# Varying a nanobody against a WXG100 family protein

The target is a WXG100 family type VII secretion target protein from Eubacteriales.

Target sequence: MAQIIASTKEISNKRESLIVLSNSLKNKISLLETLGNSLNSMWEGAAKEKYVKQLKTDISKMRNLLKTILEFILILEKIIAIYNKAEKKNEATAVS

Starting nanobody, numbered sequentially: EVQLVESGGGLVQPGGSLTLSCAASGFTFSDAPMAWYRQAPGKKRELVAGITSSGNAFYMDSVKGRFTISRDNAKNSVYLQMNSLRAEDTAVYYCAAYGVDIDPDDNRIIYWGQGTLVTVSS

Modelled complex:
Amino acid sequence: MAQIIASTKEISNKRESLIVLSNSLKNKISLLETLGNSLNSMWEGAAKEKYVKQLKTDISKMRNLLKTILEFILILEKIIAIYNKAEKKNEATAVS
Amino acid sequence: EVQLVESGGGLVQPGGSLTLSCAASGFTFSDAPMAWYRQAPGKKRELVAGITSSGNAFYMDSVKGRFTISRDNAKNSVYLQMNSLRAEDTAVYYCAAYGVDIDPDDNRIIYWGQGTLVTVSS
Repeated sequence: MAQIIASTKEISNKRESLIVLSNSLKNKISLLETLGNSLNSMWEGAAKEKYVKQLKTDISKMRNLLKTILEFILILEKIIAIYNKAEKKNEATAVS
Repeated sequence: EVQLVESGGGLVQPGGSLTLSCAASGFTFSDAPMAWYRQAPGKKRELVAGITSSGNAFYMDSVKGRFTISRDNAKNSVYLQMNSLRAEDTAVYYCAAYGVDIDPDDNRIIYWGQGTLVTVSS
């Protein structure tokens, strides 16, 4: 009904942007895990425990965000497939 | 190493049923959205069904009501139950996994299996 506002190409470009963001987030999570492991091995005391616990919590939140983005990418695959079918039907009608 | 191995394809008559399986390894399966795609001869690969990491499923209109996607996180497997098969369902079926690992040496987001052939013919 209101689907003429966004083209299949625009939706595909947004899907590609989400893939790039997912890779960037994945790399940042990996870096933070490495830093956390280094801190845990080199530092002793209650102050370290607090910082390491906070870092682990933040990493968990970032992993949940990554999962959400991946689910959006899958949903966009569905939307793109629907729009591709609709565009092909419209092209056939216009030619006639 | 990330691997997706599809099985369960074969020859079936119209109206028949098949169950496809995809065994996954080398990544955290429970975190990954999964999908089935298919490619008929001479056609582009198309999405069939998808399932989120939490188990929420969706289907393309061409298969809705006939196919069921499911996952078993304990067995690292995703399934496609195909009922009321038609000649137009003939295709190679591919398993796909999204966001399979946080490995700094691997920047792929989507992984594909080798495919399993389903032929619906009388």

All structures and effects on binding here are a prediction model's presumably reasonable estimates, and none has been measured.

## 1. What does P33A do in CDR1?

Result: The mutation is predicted to improve binding, and this variant becomes the baseline.

The binder's Pro33 rests against target Leu70, Glu71 and Leu74, while the smaller alanine only grazes the last two. Elsewhere, binder Val100 settles against target Arg63, Leu66 and Lys67, and binder Asp31 loses its salt bridge to Lys67. Removing the rigid proline ring may let the loops seat more comfortably.

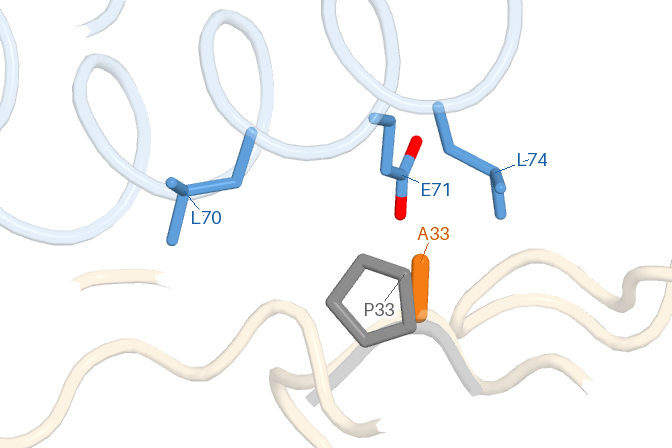
P33A, with the old side chain in gray, the new one in orange, and target Leu70, Glu71 and Leu74 in blue. In every panel, a dashed line is a polar contact in that particular model; a bond that most other predictions lack is treated as absent in the text.

## 2. How does G50M/I102N/I109M fare across CDR2 and CDR3?

Result: The predicted effect is strongly negative, so the baseline stays.

In the baseline, binder Gly50 skims target Leu74, binder Ile102 leans on target Lys26, and binder Ile109 covers target Ile19, Ser22, Asn23 and Leu70. The variant cannot be placed reliably on the target, and this comparison alone cannot separate the three mutations.

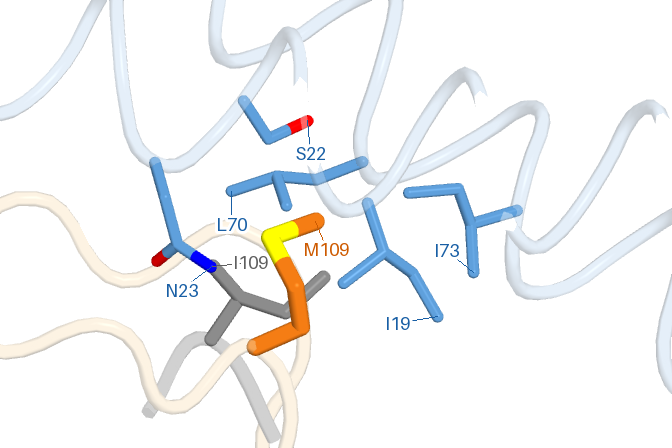
I109M, laid onto the baseline's pose, with target Ile19, Ser22, Asn23, Leu70 and Ile73.

## 3. What about G50M alone?

Result: This CDR2 mutation is predicted to impair binding severely and is dropped.

Again, no dependable binding arrangement emerges. The binder's Gly50 lies close to target Leu74 without having a side chain, so there is probably no room for methionine. G50M could by itself account for the previous result.

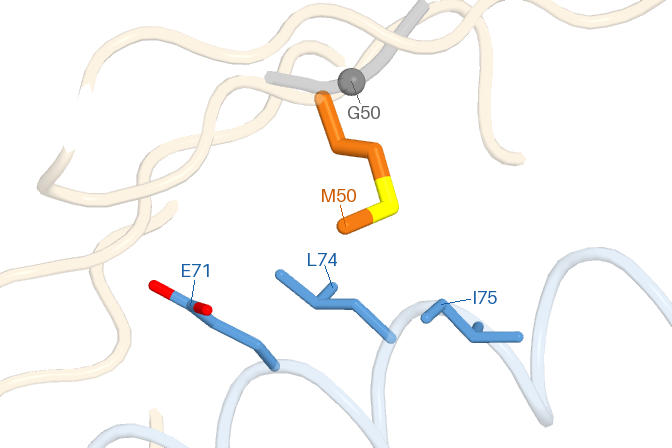
G50M beside target Glu71, Leu74 and Ile75.

## 4. What happens with T52L in CDR2?

Result: The predicted effect is positive, and T52L joins P33A in the baseline.

The binder's Thr52 hardly reaches target Glu71, whereas leucine packs against it. Glutamate has a hydrocarbon stem beneath its charged tip, which may suit a longer nonpolar neighbor.

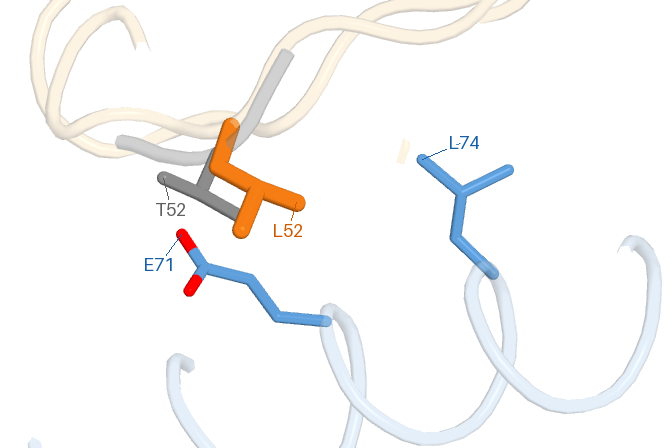
T52L with target Glu71 and Leu74.

## 5. How does N107Q affect CDR3?

Result: Predicted binding is essentially unchanged, and the baseline keeps Asn107.

That asparagine brushes target Asn23 and Asn27. Glutamine, one carbon longer, gives a backbone hydrogen bond with Asn23, but the added contact brings no evident advantage.

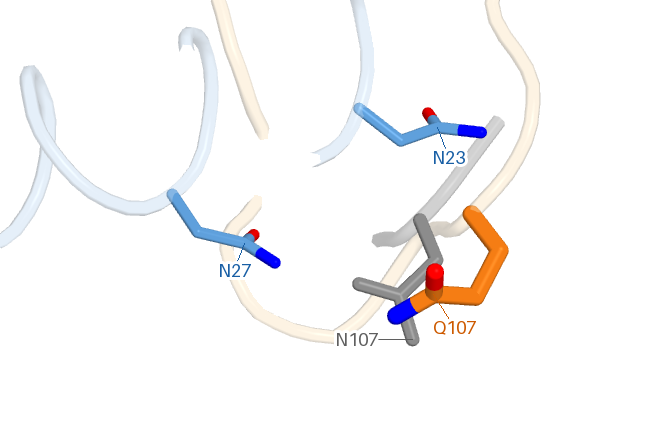
N107Q near target Asn23 and Asn27.

## 6. What follows from L52T/V100I/I102Q in CDR2 and CDR3?

Result: The combination is predicted to impair binding and is set aside.

Returning to threonine loosens binder position 52 from target Glu71. Binder Val100 touches target Arg63, Leu66 and Lys67, but isoleucine keeps only Leu66. Binder Ile102 lies across target Lys26, Ile29 and Ser30, while polar glutamine finds no lasting partner.

Gains elsewhere, including a salt bridge from binder Asp101 to target Lys26, apparently fail to compensate. Variant 4 suggests that L52T contributes, but the other two mutations are not isolated.

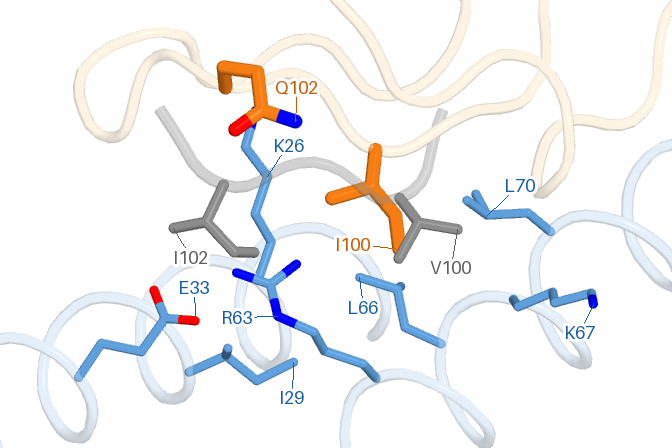
V100I/I102Q among target residues including Lys26, Ile29, Arg63, Leu66 and Lys67.

## 7. What does D101K/I109F/I110V do in CDR3?

Result: Together these mutations are predicted to improve binding, and all three enter the baseline.

The binder's Phe109 keeps isoleucine's contact with target Ile19 and trades Ser22, Asn23 and Leu70 for Ile73. Binder position 101 only skims target Lys26 with either charge, and binder position 110 loses its faint touch on target Glu77.

Elsewhere, binder Asp31, Ala33 and Tyr98 gain packing on target Lys67, Glu71 and Leu70, respectively. Binder Val100 leaves target Arg63, and binder Tyr111 loses a hydrogen bond to target Lys26. An aromatic ring against two isoleucines is a plausible benefit, but the credit belongs to the set.

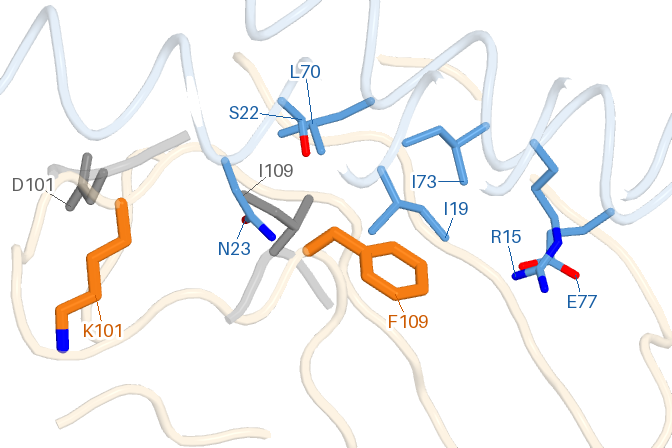
I109F/D101K with target residues including Ile19, Ser22, Asn23, Leu70 and Ile73.

## 8. How does P104S fare in CDR3?

Result: The predicted effect is neutral, so the baseline retains Pro104.

Proline grazes target Ser30, while serine gives a backbone hydrogen bond with target Lys26. Binder Lys101 gains hydrogen bonds to target Ser22 and Asn23, but binder Val100 and Ile102 give up packing. These changes may cancel out.

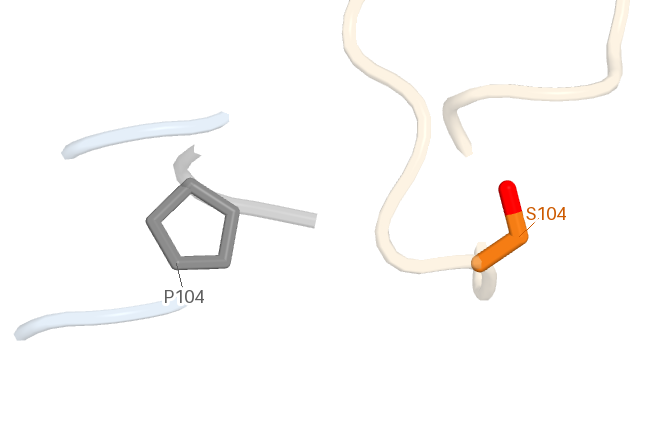
P104S, with the old binder laid onto the new pose and no target residue near enough to draw.

## 9. What happens with G99I in CDR3?

Result: The predicted effect is negative, and the baseline keeps Gly99.

Isoleucine makes no more of target Leu70 than glycine does. Binder Tyr98 loses target Ile73 and binder Asp31 loses target Lys67, although other packing appears. A side chain that branches right beside the backbone may restrict the loop's shape.

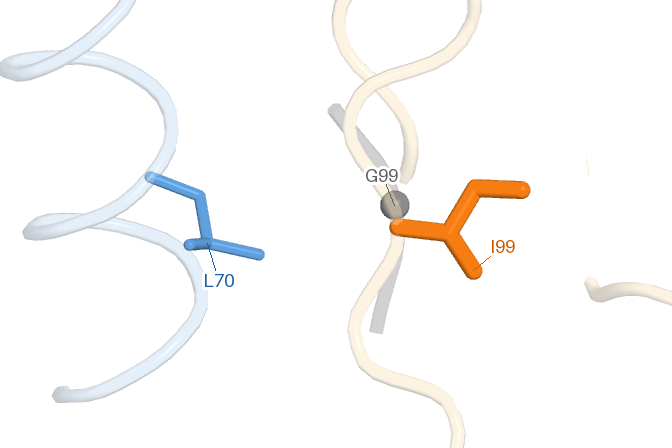
G99I next to target Leu70.

## 10. What does Y98R do in CDR3?

Result: Arginine is predicted to impair binding greatly and is not carried forward.

The binder's Tyr98 spans target Leu70, Ile73 and Leu74. Arginine retains only Leu74 and adds a salt bridge to target Glu77, while binder Phe109 also lets go of Ile73. The charge pair seems a poor substitute for a ring covering this hydrophobic patch.

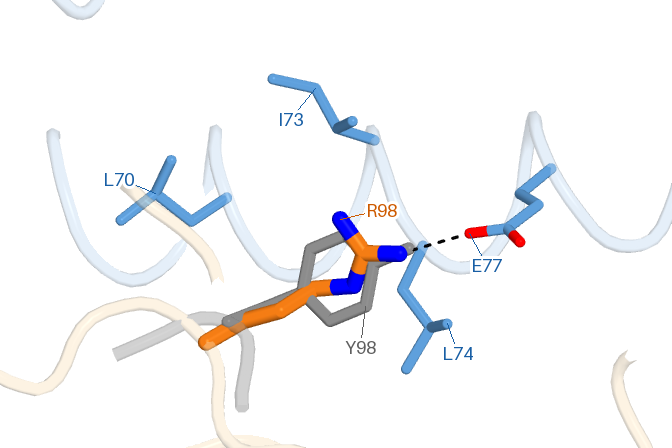
Y98R with target Leu70, Ile73, Leu74 and Glu77.

## 11. What about G99Y in CDR3?

Result: Predicted binding holds about level, and the baseline stays.

Like glycine, tyrosine scarcely meets target Leu70. Binder Tyr37 gains a hydrogen bond to target Glu77, while binder Asp31, Ala33 and Tyr98 lose some packing. Since a large ring is tolerated, isoleucine's problem here is more likely shape than size.

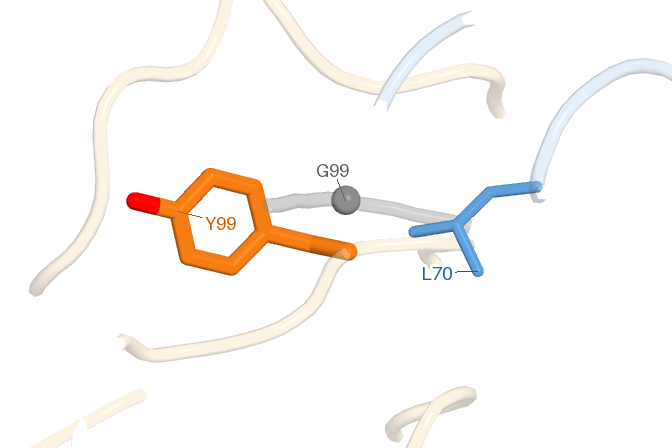
G99Y next to target Leu70.

## 12. How does N107T fare in CDR3?

Result: There is no appreciable predicted effect, and the baseline keeps Asn107.

Both asparagine and threonine give a backbone hydrogen bond with target Asn23. Together with N107Q, this suggests that the position accepts various uncharged polar side chains.

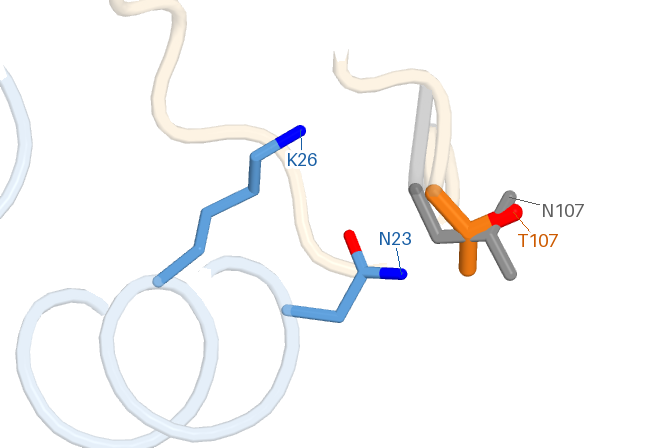
N107T near target Asn23 and Lys26.

## 13. What follows from Y98K in CDR3?

Result: The predicted effect is strongly negative, so Tyr98 remains in the baseline.

Like arginine, lysine keeps target Leu74 and pairs with Glu77 but abandons Leu70 and Ile73. It also brings its positive charge close to target Arg15. Both substitutions point to hydrophobic coverage mattering more here than a salt bridge.

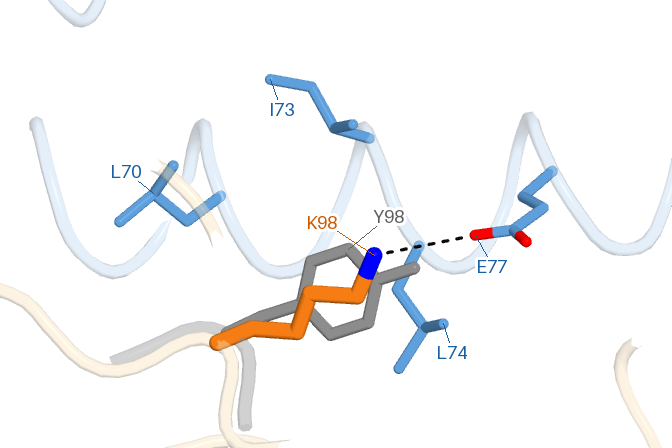
Y98K with target Leu70, Ile73, Leu74 and Glu77.

## 14. What does D106W do in CDR3?

Result: Tryptophan is predicted to impair binding sharply and is left out.

The binder's Asp106 lightly touches target Lys26. Tryptophan instead makes a backbone hydrogen bond with target Asn23, while binder Asn107 loses its own. This small exchange does not explain so large an effect.

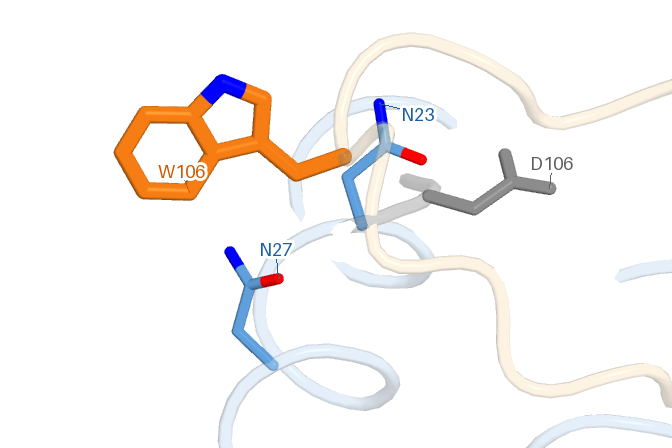
D106W, with the old binder laid onto the new pose, near target Asn23 and Asn27.

## 15. What happens with L52K in CDR2?

Result: Binding is predicted to stay much the same, and the baseline retains Leu52.

Lysine preserves the packing on target Glu71 and reaches target Ile75, as does binder Phe58. Its long hydrocarbon stem can probably stand in for leucine.

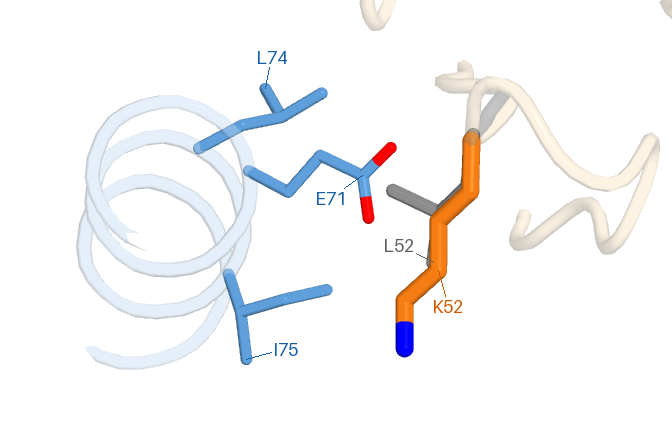
L52K beside target Glu71, Leu74 and Ile75.

## 16. How does K101R/D106E/Y111N fare in CDR3?

Result: The predicted effect is large and negative, and none of the mutations is kept.

All three original binder residues only graze target Lys26. Arg101 still does, Glu106 brushes target Asn23, and Asn111 has no persistent contact. Packing also shifts elsewhere, with binder Tyr98 exchanging target Leu70 for Glu77. The loop's shape may be disturbed, but the contacts single out no mutation.

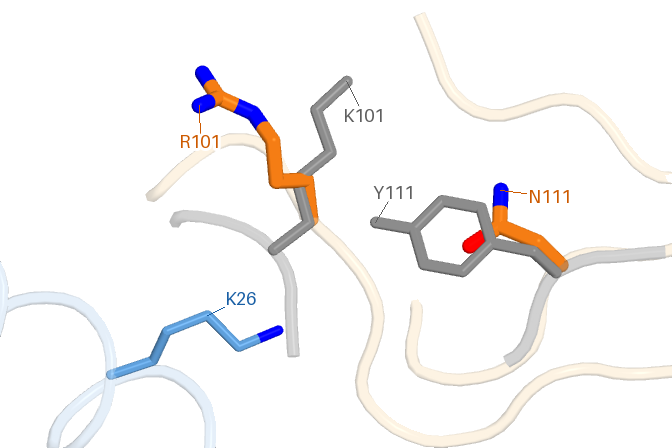
K101R/Y111N, with the old binder laid onto the new pose, near target Lys26.

## 17. What about L52N in CDR2?

Result: Asparagine is predicted to impair binding severely, so the baseline keeps Leu52.

The new side chain still meets target Glu71, but binder Tyr98 shifts from target Leu70 to Glu77, and binder Val100 loses target Leu66 and Lys67. With leucine and lysine ahead of threonine and asparagine, this position appears to prefer a longer hydrocarbon portion.

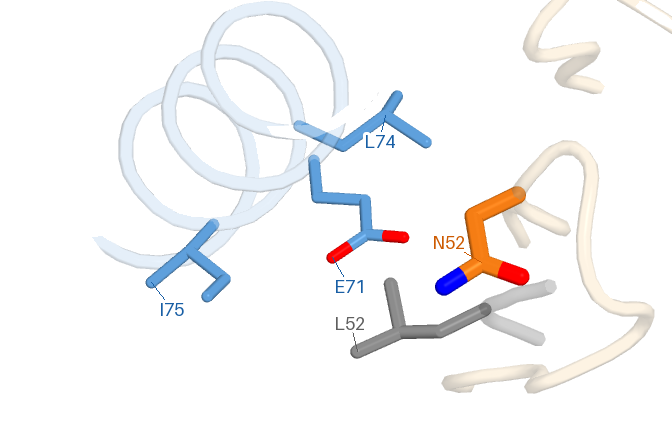
L52N beside target Glu71, Leu74 and Ile75.

## The best design and what this target wants

The best design is variant 7, carrying P33A/T52L/D101K/I109F/I110V. It is predicted to bind far better than the starting nanobody, with a confidently modelled interface.

Final sequence: EVQLVESGGGLVQPGGSLTLSCAASGFTFSDAAMAWYRQAPGKKRELVAGILSSGNAFYMDSVKGRFTISRDNAKNSVYLQMNSLRAEDTAVYYCAAYGVKIDPDDNRFVYWGQGTLVTVSS

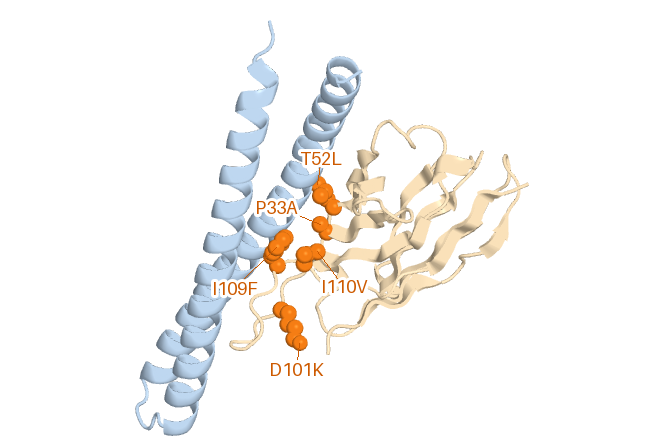
The final complex, with the target in pale blue, the binder in pale orange and the mutated side chains as orange spheres.

The predictions favor nonpolar coverage of the target's helices. In CDR3, that means an aromatic Tyr98 over target Leu70, Ile73 and Leu74. Around it, binder Val100 meets target Leu66 and Lys67, binder Ile102 meets target Lys26, Ile29 and Ser30, and binder Phe109 meets target Ile19 and Ile73, although these three positions are varied only in combinations.

Near target Glu71, the favored binder has a small alanine at 33 and leucine or lysine at 52, with Ser53 supplying hydrogen bonds. Binder Leu47, Phe58 and Met60, never varied, extend the packing across target Leu74, Glu77, Lys78 and Ala81. Binder position 107 tolerates several polar residues beside target Asn23.

In the binder, the predictions argue against methionine at 50, short polar side chains at 52, isoleucine at 99 and tryptophan at 106. They also disfavor replacing the ring at 98 with a positive charge, even when it forms a salt bridge.